Residue by residue: a small helical binder against a DUF4325 domain protein

The target is a DUF4325 domain-containing protein from Leptospira, and the sequence used here may be only one domain of it.

Target sequence: MTFKIFDHIGKSGLDSDKAVRFINEVVVPNSITSEEKIVLDFFGIHNVNSSFVNALFLNLFVKFGSEIVSNRLKVINCRSNIADIVEAGIDYSFERSKELIAT

The binder is a designed miniprotein of 64 residues, and two of its helices carry the interface.

Starting design: MSREARDAFDYLKYHIRRLGRGEVERPRVERLLAILSREYFAAGGDPEKFQEIERLYREALRAQ

The two are predicted to dock like this:
């Protein structure tokens, strides 16, 4: 299932509380009972900060389990100016979620 | 320090350590450093604490 982040967040991902609400209120309810890919579409997103990216992916990994979500998660349409921080954030949040889940 | 500054700091620290282990390419870490240093200081980050990031980066480059 494809989730267009712009429709919920707008052009700037700068508020980590909005990222948490997006995951918990939009992504989880529509994906928790499905085996489909979870596609996060960054089309129209011009800027993000590390707090937003962390909140987005860490909550996703914690809610679904990092191993299950790593097989289902797909990120598309990142502009070149945010691609590095988004990809780095997935790596960081995946490792951090394993620490939180393992206890 | 604010949550935004702490998040930028921890992001950089994580990826600099990966650089020192050869798990990520130097140009990617340099781009992250430029982006996240701006986030760090814009969020009121402590300049003296940021010196740790610069030290870790230099150490990671020597480890290659």

Every structure and every effect on binding described here was computed by a structure prediction model; none was measured in a laboratory.

In the starting model, helix 1 of the binder ran along the target from Ser16 and Asp17, past Ser50, Ser51 and Asn54, to Ala88, Asp91, Tyr92 and Glu95. The binder's Arg3 paired with Asp17 and its Arg18 with Asp91, both through opposite charges. Between them, Tyr11 and Tyr14 lay against the target's helices, and His15 touched Ala88. Helix 2 placed Arg28 and Arg31 near the acidic Asp84 and Glu87, set Leu32 on Asp84 and Ala88 and Leu36 on Ile85, and ended with Glu39 at Ser50 and Asn49, the latter in a loop. The site thus mixes acidic residues with small and greasy ones. Each variant below was compared with the parent, meaning the best design up to that point.

The effect of E39S on binding was predicted to be neutral, and the parent was kept. Glu39, on helix 2, had rested on the target's Asn49 and hydrogen-bonded to Ser50, both to its side chain and to its backbone. The shorter Ser39 held no steady contact. Glu4 on helix 1 took over similar contacts with Asn49 and the Ser50 backbone, which may be why the loss cost so little.

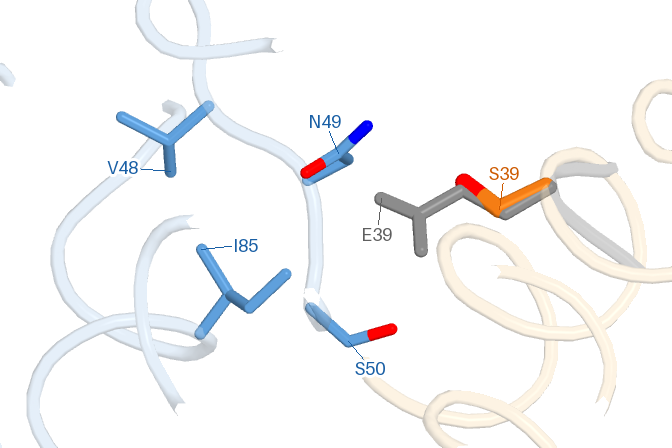
Close-up of E39S, with the old side chain in gray, the new one in orange and the target's Val48, Asn49, Ser50 and Ile85 in blue. Here and below, any dashes link polar atoms that lie close in one sampled model; the description keeps to bonds found in a majority of the models.

In the L36D variant, the interaction with the target was predicted to be weakened, so the parent stayed. Leu36, on helix 2, had packed against the target's Ile85. Asp36 was not placed with any confidence. The likely reason is that a charged side chain is a poor partner for greasy isoleucine.

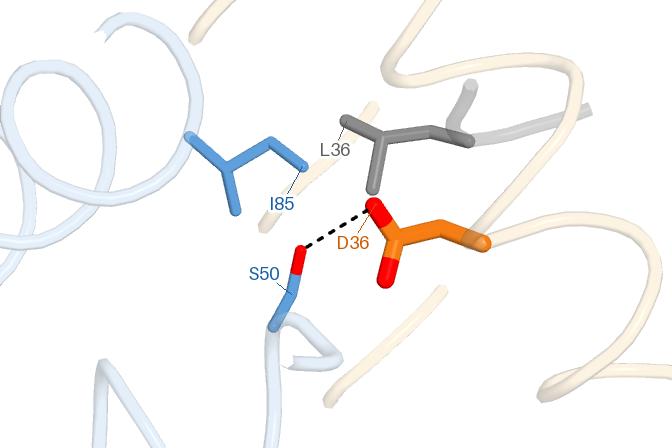
Close-up of L36D beside the target's Ser50 and Ile85.

A change was made to the binder: L32N. The predicted outcome for binding was no real change, and the parent was retained. Leu32, on helix 2, had covered the target's Asp84 and Ala88. Asn32 kept to Asp84, adding a hydrogen bond, but left Ala88. On helix 1, His15 also lost Ala88 and Tyr14 moved from Glu95 to Ala88, while Asp10 gained contact with Tyr92. These gains and losses may roughly have cancelled.

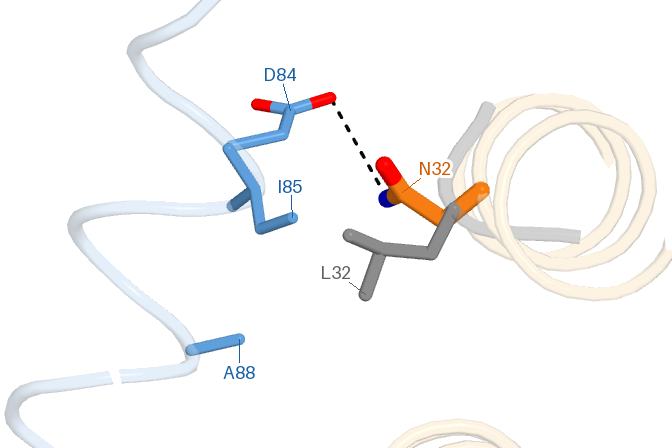
Close-up of L32N with the target's Asp84, Ile85 and Ala88.

The effect of D10R/L32A on binding was predicted to be strongly detrimental, and neither substitution was kept. Asp10, on helix 1, had only grazed the target's Tyr92, whereas Leu32 had packed on Asp84 and Ala88. Neither Arg10 nor Ala32 was positioned confidently. Alanine offers much less greasy surface than leucine, which may have contributed, but the two substitutions came together and the damage cannot be divided between them.

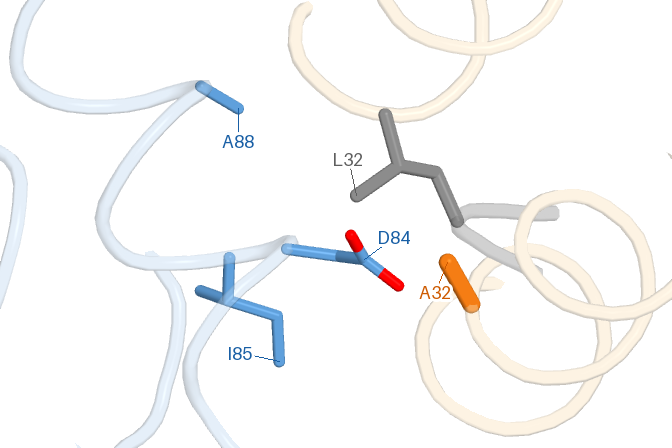
Close-up of L32A with the target's Asp84, Ile85 and Ala88.

In the L32K variant, the interaction with the target was predicted to be weakened, and the parent was unchanged. Leu32's packing on the target's Asp84 and Ala88 gave way to a lysine with no reliable placement. A positive charge near Asp84 might look attractive, but here it apparently did not make up for the lost greasy contact.

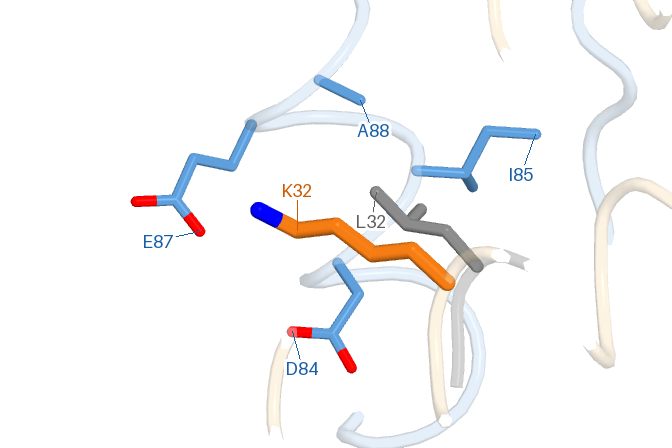
Close-up of L32K with the target's Asp84, Ile85, Glu87 and Ala88.

A change was made to the binder: Y11F/L32N. The predicted outcome for binding was a decline, and the parent remained in place. Tyr11, on helix 1, had packed on the target's Ser50, Asn54, Ala88, Gly89 and Tyr92 and hydrogen-bonded to the backbone of Ile85 and Gly89. Neither Phe11 nor Asn32 was modelled with confidence. Since L32N alone had been about neutral, Y11F probably added the harm, perhaps because phenylalanine lacks the hydroxyl needed for those hydrogen bonds.

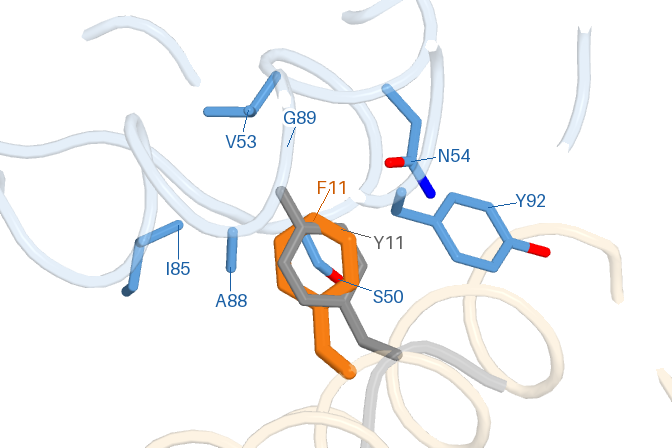
Close-up of Y11F with the target's Ser50, Val53, Asn54, Ile85, Ala88, Gly89 and Tyr92.

The effect of H15N on binding was predicted to be favorable, and Asn15 was carried forward in a new parent. His15, on helix 1, had packed on the target's Ala88 and hydrogen-bonded to its backbone; Asn15 only grazed it. Meanwhile the neighboring Tyr14 gained packing on Asp91 and a hydrogen bond to its backbone. The smaller side chain may have left Tyr14 freer to settle there.

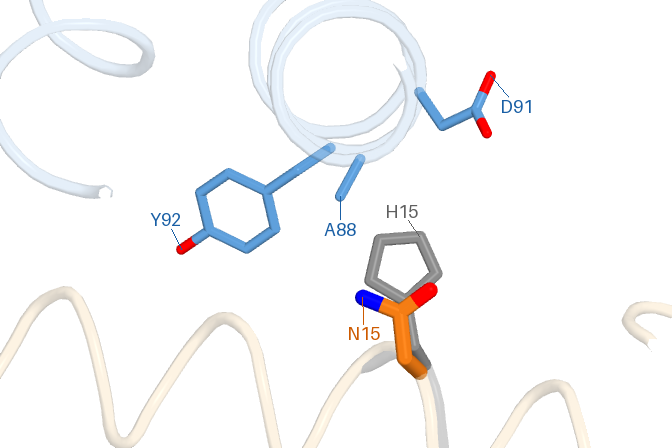
Close-up of H15N with the target's Ala88, Asp91 and Tyr92.

In the R28Q variant, the interaction with the target was predicted to be weakened, and Arg28 was kept. From helix 2, Arg28 had formed salt bridges with the target's Asp84 and Glu87. Gln28 managed a hydrogen bond to Glu87 only. Glutamine is uncharged, so the lost attraction to two acidic residues is a reasonable explanation.

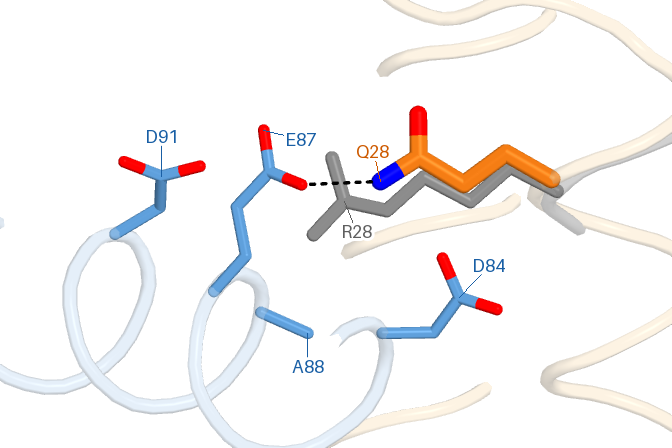
Close-up of R28Q with the target's Asp84, Glu87, Ala88 and Asp91.

A change was made to the binder: Y14F. The predicted outcome for binding was a large improvement, and Phe14 joined the parent. Tyr14, on helix 1, had packed on the target's Asp91, Tyr92 and Glu95 and hydrogen-bonded to the Asp91 backbone. Phe14 gave up that hydrogen bond but kept all the packing, and Tyr11 gained a hydrogen bond to Asn54. This suggests that the aromatic ring matters here more than the hydroxyl.

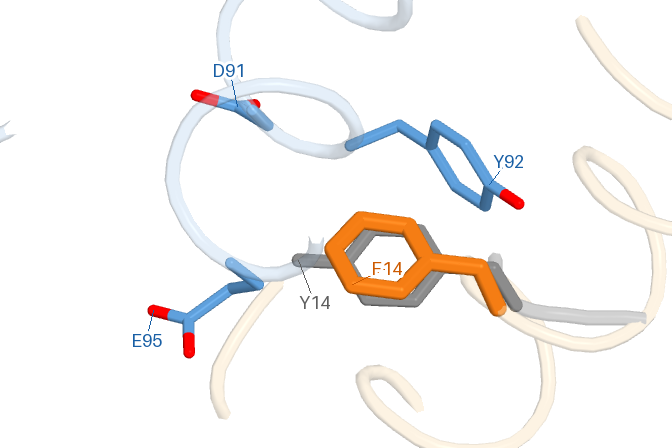
Close-up of Y14F with the target's Asp91, Tyr92 and Glu95.

The effect of D10S on binding was predicted to be neutral, and the parent was not replaced. Asp10 had packed on the target's Tyr92 from helix 1, and Ser10 did the same. The negative charge therefore seems to have contributed little.

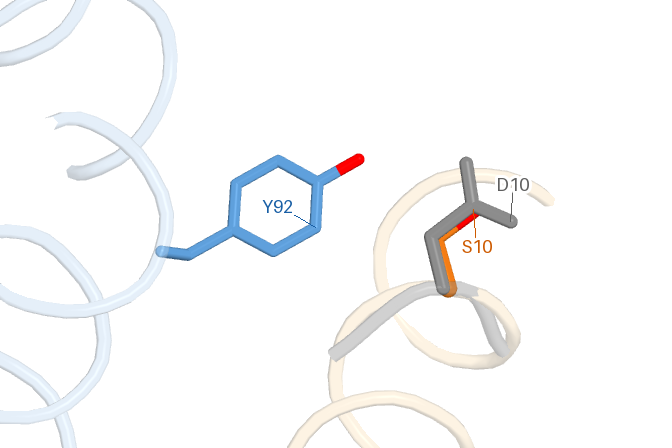
Close-up of D10S beside the target's Tyr92.

In the E4L variant, the interaction with the target was predicted to be preserved, with no gain to justify a new parent. Glu4, near the start of helix 1, had only brushed the target's Ser50 and Ser51. Leu4 packed on Asn49 instead. These target residues are all polar, so a greasy side chain probably had little to gain.

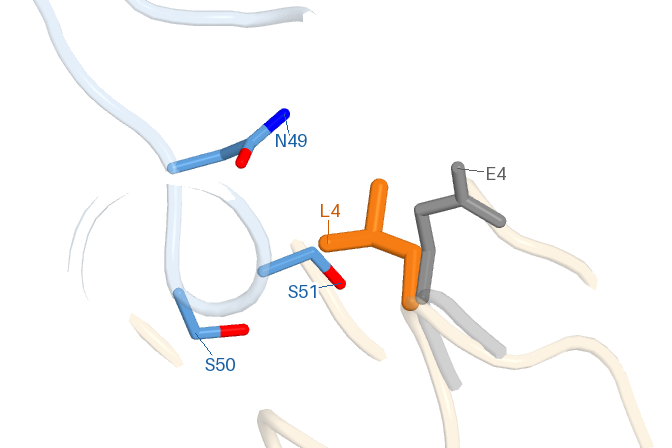
Close-up of E4L with the target's Asn49, Ser50 and Ser51.

A change was made to the binder: L32V. The predicted outcome for binding was a large decline, and Leu32 was kept. Val32 still packed on the target's Asp84 but no longer reached Ala88, probably because valine is shorter. The disturbance spread to helix 1, where Tyr11 lost its contacts with Val53 and Ala88 and its hydrogen bond to Asn54. A new contact between Glu39 and Ser50 did not compensate.

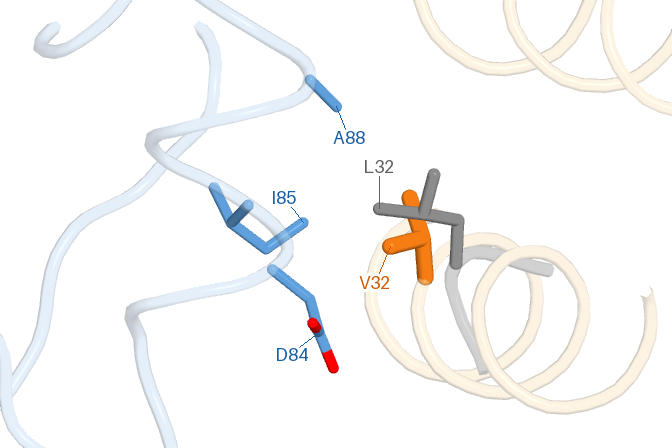
Close-up of L32V with the target's Asp84, Ile85 and Ala88.

The effect of L32Y on binding was predicted to be strongly detrimental, so the parent held. Tyr32 packed on the target's Asp84 and Ala88 just as Leu32 had. Tyr11 gained a hydrogen bond to the Ser50 backbone, but Arg28 lost its salt bridge with Asp84. The bulkier ring may have disturbed Arg28, though the contacts do not fully account for so large a drop.

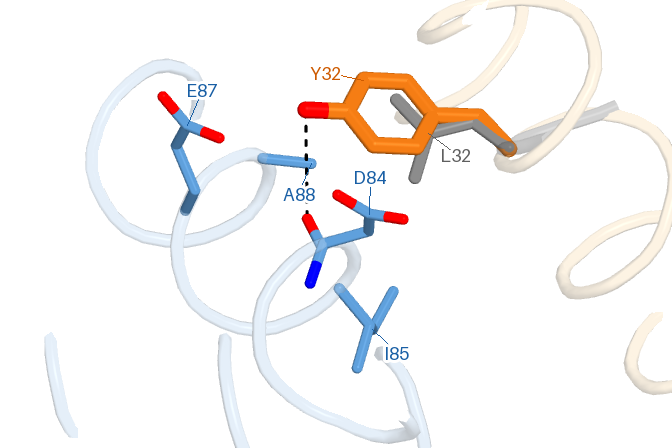
Close-up of L32Y with the target's Asp84, Ile85, Glu87 and Ala88.

In the Y11L variant, the interaction with the target was predicted to be strengthened, and Leu11 entered the parent. On paper this is surprising. Tyr11 had packed on the target's Ser50, Val53, Asn54, Ala88, Gly89 and Tyr92 and hydrogen-bonded to Asn54, while Leu11 kept only Ala88 and Tyr92. Asp10 also left Tyr92, and Glu39 gained Ser50. The contacts do not explain the gain; perhaps a smaller side chain simply fits better here.

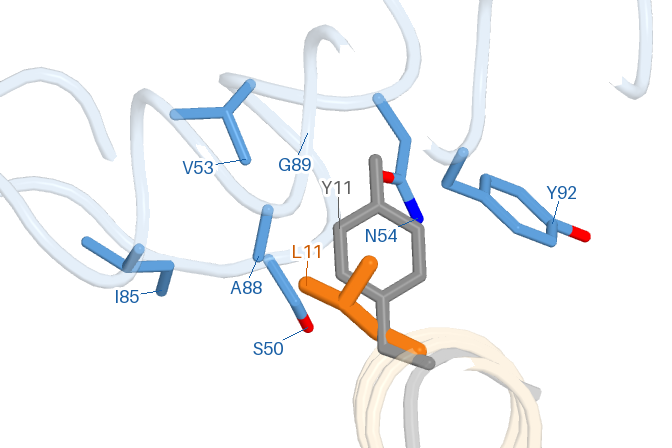
Close-up of Y11L with the target's Ser50, Val53, Asn54, Ile85, Ala88, Gly89 and Tyr92.

A change was made to the binder: L11T/R28Y. The predicted outcome for binding was an improvement, and both substitutions were carried forward. Thr11 kept packing on the target's Ala88, lost Tyr92 and gained a hydrogen bond to Asn54. Tyr28 gave up Arg28's salt bridges with Asp84 and Glu87, but packed on both residues and hydrogen-bonded to the Ala88 backbone. Its broad ring may offset the lost charge, but no variant separated the two substitutions.

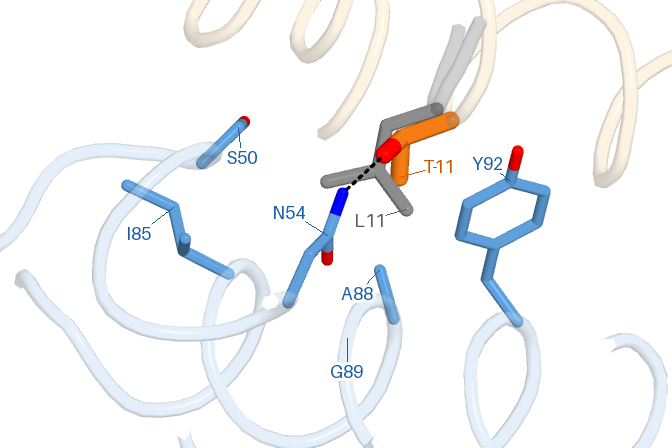
Close-up of L11T with the target's Ser50, Asn54, Ile85, Ala88, Gly89 and Tyr92.

The effect of L32H on binding was predicted to be strongly detrimental, and Leu32 stayed. His32 still packed on the target's Asp84 and Ala88. Next to it, Tyr28 lost its packing on Asp84 and its hydrogen bond to the Ala88 backbone, gaining one to Asp91, while Ile35 moved onto Asp84. Histidine is more polar than leucine, which may make it a poorer filler for this spot.

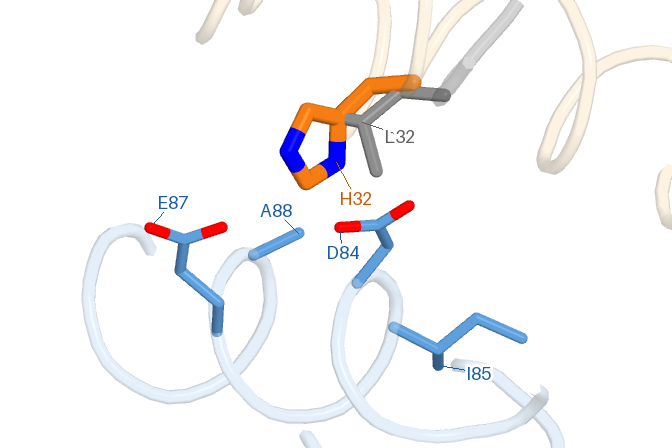
Close-up of L32H with the target's Asp84, Ile85, Glu87 and Ala88.

In the R3E variant, the interaction with the target was predicted to be preserved, and the parent was left alone. Arg3, near the start of helix 1, had hydrogen-bonded to the target's Ser16 and formed a salt bridge with Asp17. Glu3 kept Ser16 but, being negative itself, could not pair with Asp17. A hydrogen bond from residue 3's own backbone to Ser51, and one from Asp7 to Asn54, may have made up the difference.

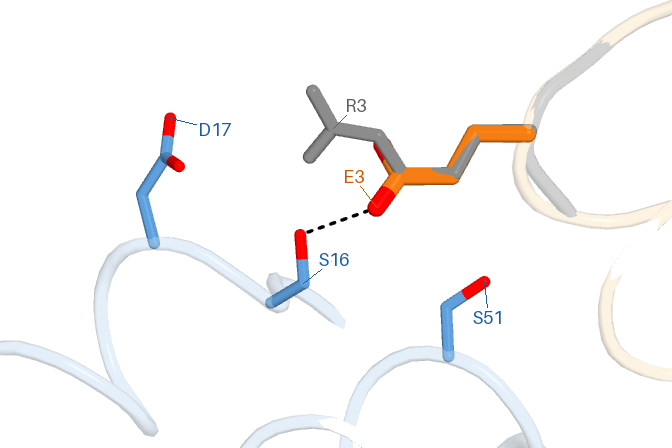
Close-up of R3E with the target's Ser16, Asp17 and Ser51.

A change was made to the binder: N15F. The predicted outcome for binding was a decline, and Asn15 was retained. Asn15 had barely met the target's Ala88, whereas Phe15 packed on both Ala88 and Asp91. In exchange, Thr11 lost Ala88, and Arg18 lost its packing and salt bridge with Asp91. The large ring probably crowded out its neighbors' contacts.

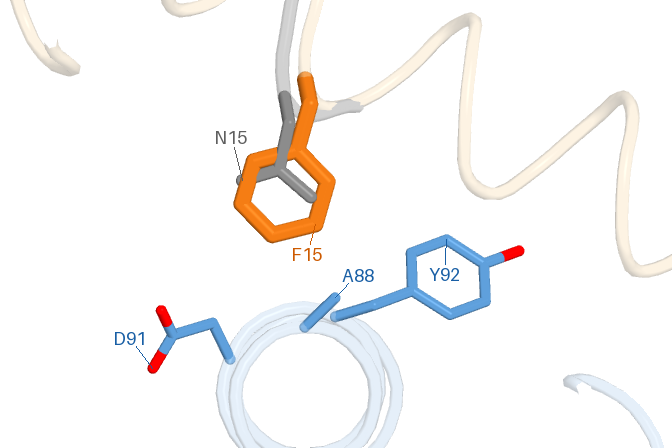
Close-up of N15F with the target's Ala88, Asp91 and Tyr92.

The best design overall was therefore the parent carrying Thr11, Phe14, Asn15 and Tyr28, predicted to bind far better than the starting design.

Final design: MSREARDAFDTLKFNIRRLGRGEVERPYVERLLAILSREYFAAGGDPEKFQEIERLYREALRAQ

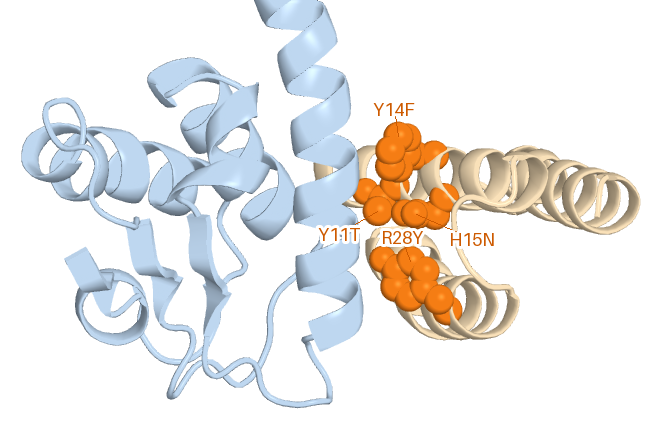
The whole final complex, with the target in pale blue, the binder in pale orange and the side chains that differ from the start as orange spheres.

What does this target want from a binder, as far as the predictions go? They favor leucine at position 32, against Asp84 and Ala88. Lysine, valine, tyrosine and histidine each lowered the predicted binding there, and alanine did so alongside D10R. Asparagine was tolerated once on its own, in the starting design. Nearby, the one test at position 36 speaks against placing a negative charge by Ile85.

On helix 1, they favor phenylalanine at position 14, whose ring lies on Asp91, Tyr92 and Glu95, and a small polar asparagine at 15, where histidine and phenylalanine both did worse. At position 11, leucine improved on tyrosine; threonine came later, together with Tyr28, so its own merit is unsettled. At position 28, arginine was preferred to glutamine, while tyrosine succeeded only in that same pair. Arg18 and Arg31, facing Asp91 and Asp84, were never varied, but their opposite charges suit those partners.

The rim was more forgiving: single substitutions at positions 3, 4, 10 and 39 changed little. The predictions advise against trading the leucine at 32 for something shorter, bulkier or charged, and against crowding position 15. They also show that counting contacts can mislead, since Y11L lost many and was still favored.